Designing a minibinder for a Sphingopyxis cytidine deaminase

The starting design is a 63-residue helical minibinder that sits with its second and third helices against cytidine deaminase from an unclassified Sphingopyxis. All structures and binding outcomes here are computed, not measured.

Target: MTEARDELIVAARDAASRAYAPYSGFHVGAALLLKNGDVVTGANVENASYGLTLCAETAAVAKIANEGWIGELAEVAIIGGRPDGDALLGSDPVNPCGRCRQILNEAAERSQTDILVHCASGDGMTVKTYKLSELLPAAFGPKDLGLIGD

Starting design: SLAELRAQLEQRLEYAREEFGEEMEEYFEDSYAALLQRFGGNEEYAMNMAMEEMDAFFYLYEQ

The predicted pose of the binder on its target:
């Protein structure tokens, strides 16, 4: 469990090295653990038109959706920080934003799993783990608001 | 200006509270805090992203 979580965080950290973040300088990586044990990663892709920015989680979910694996999600790890050579700086765990929580929830509901979300600090010293349901409002989740389509 | 953006953000947060309750306002506040961190403290970028998120939610719910 902890070893598998740590490996997933390492994959997310590696993905963060490929972030496109010229506007913030802050790299975020995400790693999706699939039910079969495969790992699919993404990193943030910023845009000068900020509304067009893709978060790391979104980039990763897009990959599994395009492969037909939207229903195969088991766990997620997220890490972020400012790069310093091969390392990431930062002591605060990186949480998903509301948009990405909704995107993860679409996949989680298709996967019939209240997935674990591991939020790591860039320096790797702090990890906070949530069930995705803990990150969504109880009365106003996507199912309650009709945001999830078939 | 940042002052104008902050006022616009606060107006949307108040709307969320009034129309959908304190839990939804807290959700969007938590989302903004995450955006601010993930954009390296760039308030303009984070506030605009947060407002677009809220606006999309308000539009969809009003349908």
């Amino acid at each position: 469990m902890t070893e598998a979580r740590d490996e997933l965080i390492v994959a997310a950290r590696d993905a963060a090295s490929r972030a496109y973040a010229p506007y913030s300088g802050f790299h975020v990586g995400a790693a999706l653990l699939l039910k079969n044990g495969d790992v699919v990663t993404g990193a943030n892709v910023e845009n000068a038109s900020y509304g067009l920015t893709l978060c790391a989680e979104t980039a990763a979910v897009a990959k599994i959706a395009n492969e037909g694996w939207i229903g195969e999600l088991a766990e997620v790890a997220i890490i972020g920080g400012r790069p310093d050579g091969d390392a990431l700086l930062g002591s605060d765990p990186v949480n998903p934003c509301g948009r990405c929580r909704q995107i993860l929830n679409e996949a989680a509901e298709r996967s019939q799993t209240d997935i674990l979300v591991h939020c790591a600090s860039g320096d790797g010293m702090t990890v906070k783990t949530y069930k995705l349901s803990e990150l969504l409002p109880a009365a106003f989740g996507p199912k309650d608001l009709g945001l999830i389509g078939d | 200006s940042l002052a104008e953006l902050r006022a616009q953000l606060e107006q949307r947060l108040e709307y969320a509270r009034e129309e959908f309750g304190e839990e939804m306002e807290e959700y969007f506040e938590d989302s903004y805090a995450a955006l601010l961190q993930r954009f390296g403290g760039n308030e303009e970028y984070a506030m605009n992203m947060a407002m677009e998120e809220m606006d999309a939610f308000f539009y969809l719910y009003e349908q």

On binder helix 2, Y27 lies against target G98, R101, L136 and P137, while R38 forms a salt bridge with target E57. On helix 3, binder Y45 and N48 meet target Y50. Each step changes the parent, the best design so far. Changes are always in the binder, and target residues are marked as such.

Step 1. Q: What does R38Q/F39N/N48Q do? A: Predicted binding is reduced. Q38 keeps a hydrogen bond to the backbone of target N95 but has no charge to pair with target E57. N39 gives up the ring's packing on target S24, E46 and T53, and Q48 only grazes target Y50.

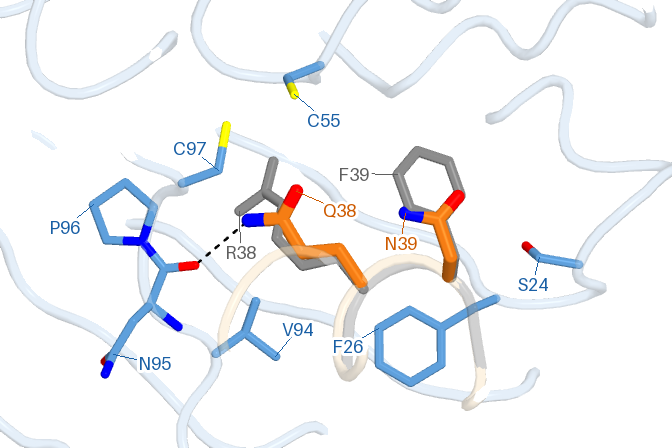
R38Q and F39N near target S24, F26 and N95, with old side chains gray, new ones orange and target residues blue. These views use one predicted model apiece and draw its polar contacts as dashes; only those that persist from model to model count as bonds in the text.

Step 2. Q: How does Y27N/Y45H/M49Y fare? A: It scores far below the parent. N27 finds the backbone of target L135 but leaves target G98, R101 and L136, while H45 retains only target Y50. New hydrogen bonds from Y49 to target T53 and R99 apparently cannot make up for the two lost tyrosines.

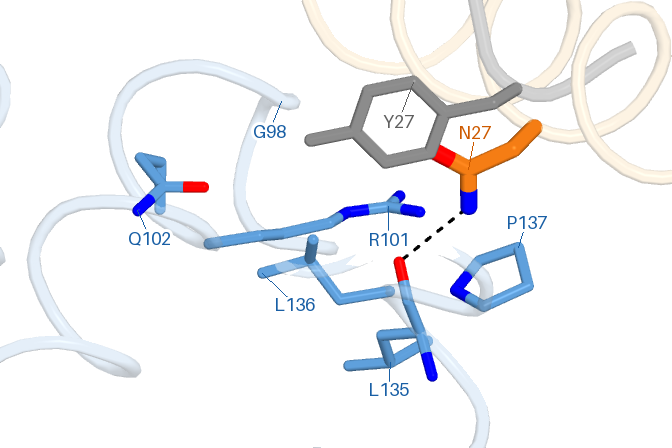
Y27N beside target G98, L135 and P137.

Step 3. Q: And Y27N/M49F/L60V? A: Predicted binding is reduced. F49 adds packing on target R99, and V60 trades target L147 for F140. As in step 2, N27 covers less surface and binder M24 loses target P137 and F140, suggesting that the ring at 27 also supports its neighbour.

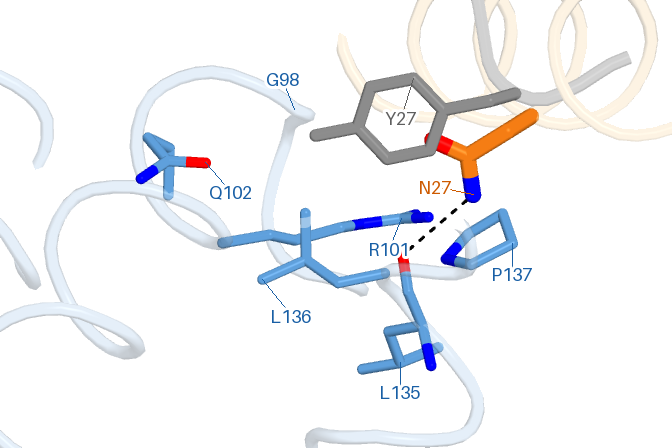
Y27N near target R101, L136 and P137.

Step 4. Q: What follows from A34E/N48Q/E53M? A: Predicted binding is greatly reduced. In the parent, these positions touch target N95, Y50 and G98, respectively. The variant cannot be placed reliably, so contacts offer no explanation.

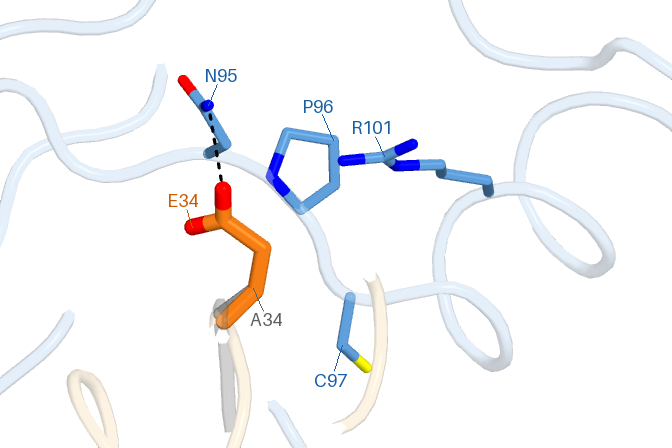
A34E beside target N95 and C97.

Step 5. Q: How does R38W/E52S/E53Q compare? A: It falls far below the parent, with no trustworthy bound structure. Tryptophan cannot form arginine's salt bridge to target E57, and helix 3 sheds its acids near target R99. Either could matter.

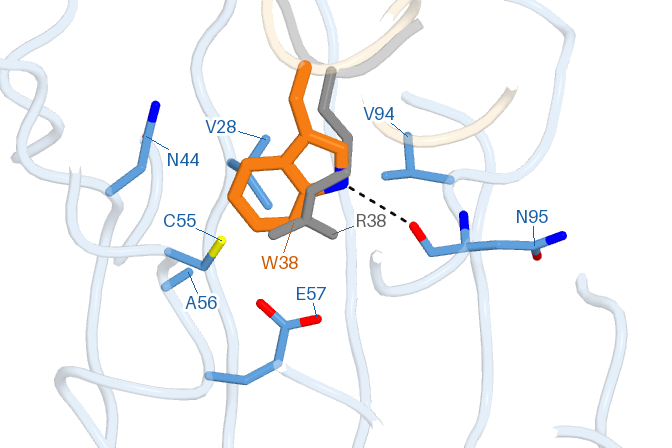
R38W near target V28, E57 and V94.

Step 6. Q: What about L35R/F39I/Y45H? A: Predicted binding drops sharply. R35 still rests on target C97, but I39 shifts to target Y50, and H45 loses target Y23, N47 and T53. Binder F57 and Y61 also leave target L145, so the disturbance seems to run along helix 3.

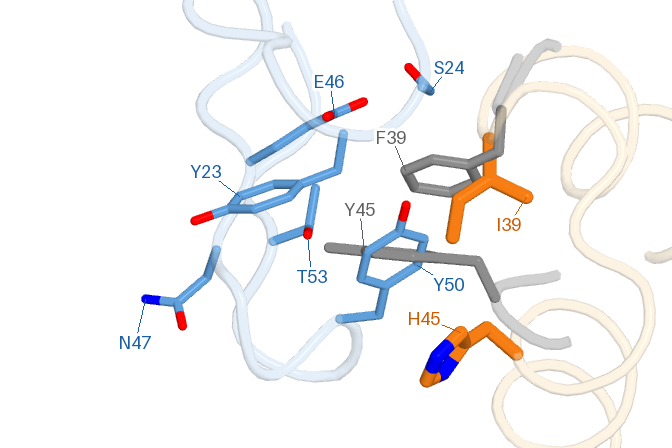
Y45H and F39I among target Y23, E46, Y50 and T53.

Step 7. Q: Where does A34E/N48Y/L60E land? A: Below the parent. E34 gains a hydrogen bond to target N95, and Y48 packs on target Y50 without asparagine's hydrogen bond. E60 abandons target L147, plausibly because a carboxylate suits that nonpolar surface poorly, and binder R38 loses target V28.

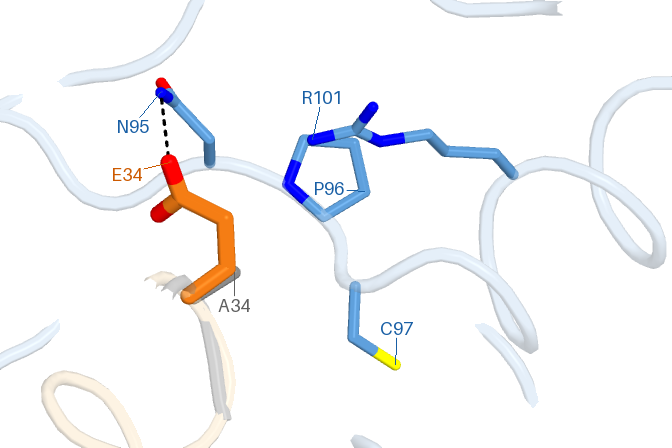
A34E next to target N95, P96 and C97.

Step 8. Q: What is the effect of L35D/R38P/N42I? A: Predicted binding is much reduced, and the placement is uncertain. Aspartate replaces the leucine on target C97, while proline removes the charge facing target E57 and may distort helix 2. Loop residue N42 had only brushed target Y23.

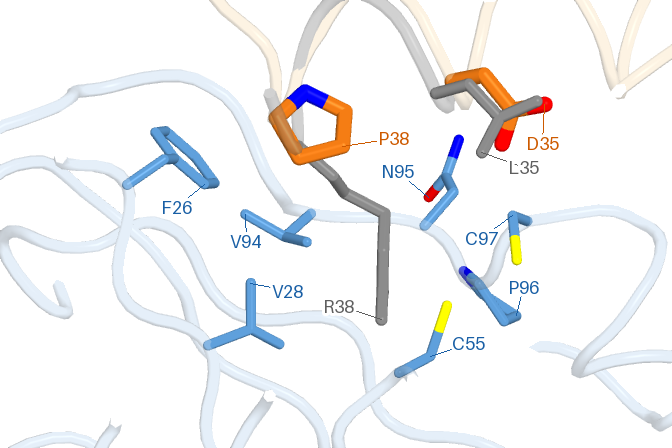
R38P and L35D near target V28, V94 and C97.

Step 9. Q: How does S1G/E26D/N48I perform? A: Predicted binding is improved, and this becomes the parent. Positions 1 and 26 have no lasting target contact. I48 gives up a hydrogen bond but keeps packing on target Y50, whose ring may suit a nonpolar partner. Nearby, binder Y45 gains target E46 and binder E52 gains target G51. No change is tested alone, so the credit is uncertain.

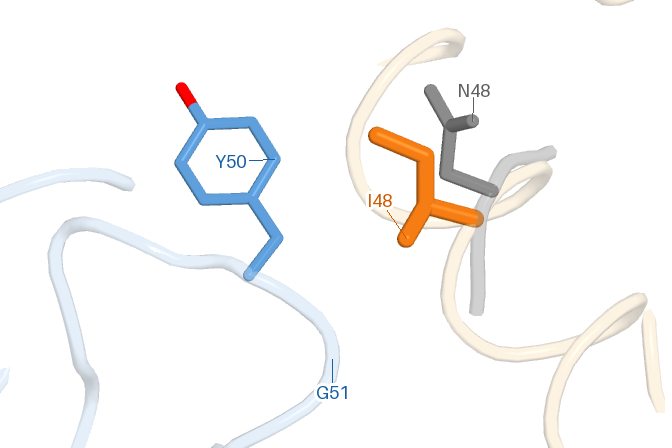
N48I beside target Y50 and G51.

Step 10. Q: What comes of S31D/F39L/I48N? A: The variant scores far below the parent. D31 keeps the hydrogen bond to the backbone of target G98, though it adds a charge there. L39 hardly reaches target S24 and E46, and the restored N48 only skims target Y50. A new salt bridge between binder E53 and target R99 does not rescue it.

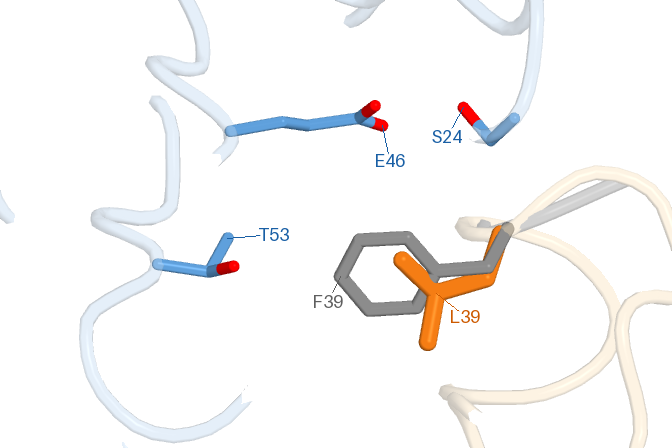
F39L near target S24, E46 and T53.

Step 11. Q: What does Q37M/R38Y/F57Y bring? A: A large reduction in predicted binding. Y38 packs widely and hydrogen-bonds to target A56 and E57, but forms no salt bridge. M37 cannot make glutamine's hydrogen bonds to the backbone of target D92 and P93, and Y57 just brushes target A138. Here, the right polar pairing seems worth more than extra packing.

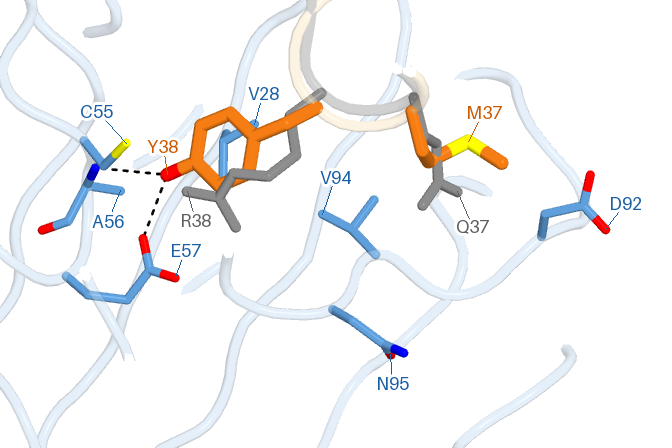
R38Y and Q37M among target E57, D92 and V94.

Step 12. Q: How about E44K/Y45W/E53D, all on helix 3? A: Predicted binding is reduced. K44 stays on target Y50, and D53 forms a salt bridge with target R99. W45 retains aromatic packing but, lacking tyrosine's hydroxyl, loses target T53. Binder D30 also loses its salt bridge to target R101.

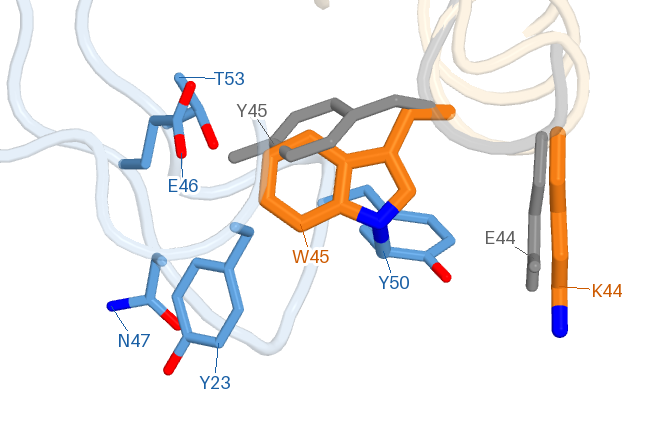
Y45W and E44K near target Y23, Y50 and T53.

Step 13. Q: What happens with L9M/L13M/F39K? A: It scores above the parent and replaces it. The methionines sit on helix 1, with no stable target contact. K39 leaves target T53, stays on target S24 and forms a salt bridge with target E46. Pairing that acid is a likely benefit, though the methionines may contribute indirectly.

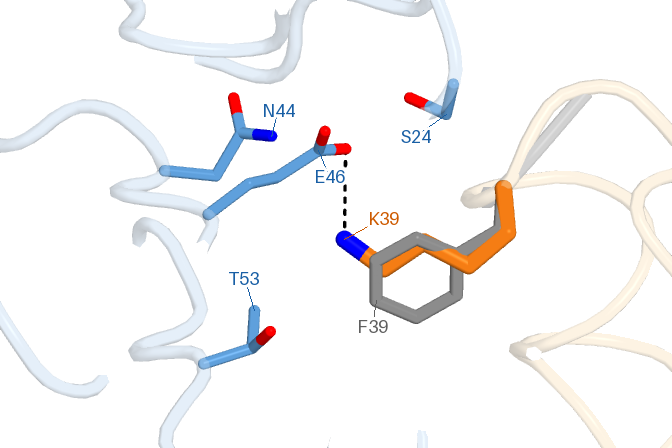
F39K beside target S24 and E46.

Step 14. Q: What results from E23R/K39Y/F57L? A: Predicted binding is reduced. Y39 recovers phenylalanine's packing at the cost of the salt bridge to target E46. R23 loses the hydrogen bond to the backbone of target A138, and L57 moves from target F140 and L145 to Q102.

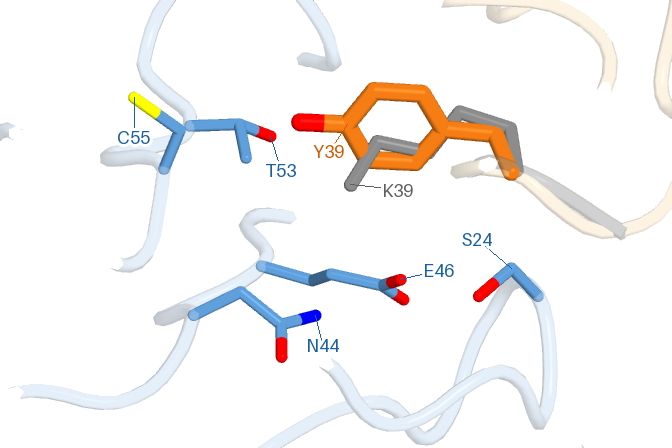
K39Y near target S24, E46 and T53.

Step 15. Q: How does E29Q/K39S/E44P turn out? A: It scores below the parent. Position 29 remains off the interface, and S39 is too short and uncharged to replace lysine at target E46. P44 nearly leaves target Y50, while neighbouring binder Y45 swaps its hydrogen bond from target T53 to E46 and loses target Y23.

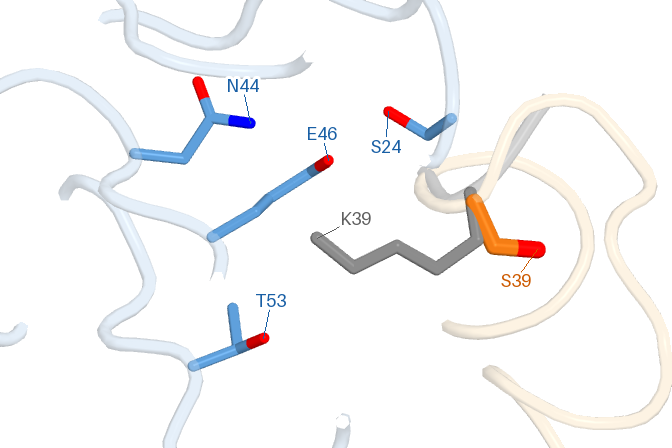
K39S near target S24 and E46.

Step 16. Q: What does Y27E/K39N/Y45R change? A: Predicted binding is strongly reduced. E27 holds target L136 and P137 but loses target G98, R101 and F140. N39 forfeits the salt bridge. R45 preserves much of tyrosine's footprint, including the hydrogen bond to target T53, so positions 27 and 39 may account for more of the loss.

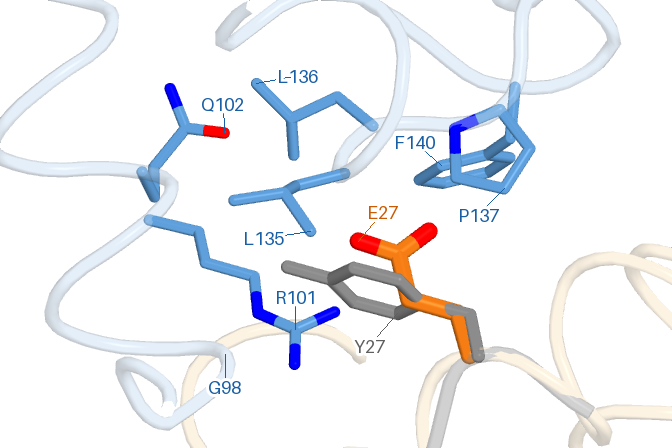
Y27E among target G98, R101, P137 and F140.

The best design overall comes from step 13 and carries S1G/L9M/L13M/E26D/F39K/N48I. It scores far above the start, with a confidently predicted interface.

Final design: GLAELRAQMEQRMEYAREEFGEEMEDYFEDSYAALLQRKGGNEEYAMIMAMEEMDAFFYLYEQ

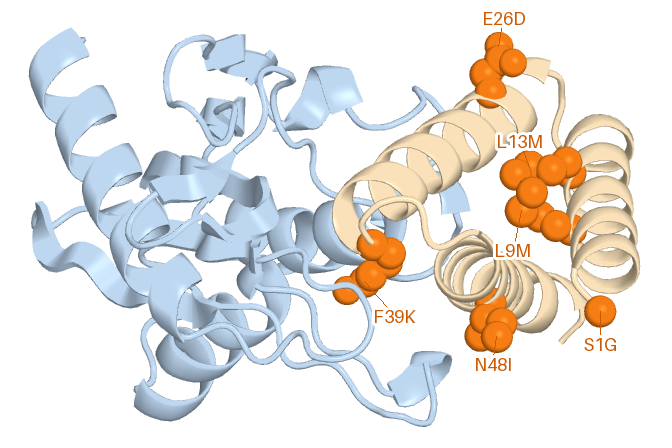
The final complex, with the target pale blue, the binder pale orange and side chains that differ from the start as orange spheres.

What does this target want? Since changes come in groups, preferences at single positions are inferences. The predictions favor positive charges at the end of binder helix 2: R38 for target E57 and K39 for target E46. They favor tyrosine at binder 27, spanning target G98 to F140, and at binder 45, packing on target Y23 and Y50 while hydrogen-bonding to target T53. Binder Q37 supplies backbone hydrogen bonds, and nonpolar I48 suits target Y50. Binder M24, L35, F57, L60 and Y61 complete the hydrophobic packing.

The predictions argue against replacing either key tyrosine, neutralizing binder 38 or 39, putting acids at binder 31, 34, 35 or 60, and introducing proline into the contacting helices. New contacts repeatedly fail to compensate when the established anchors are lost.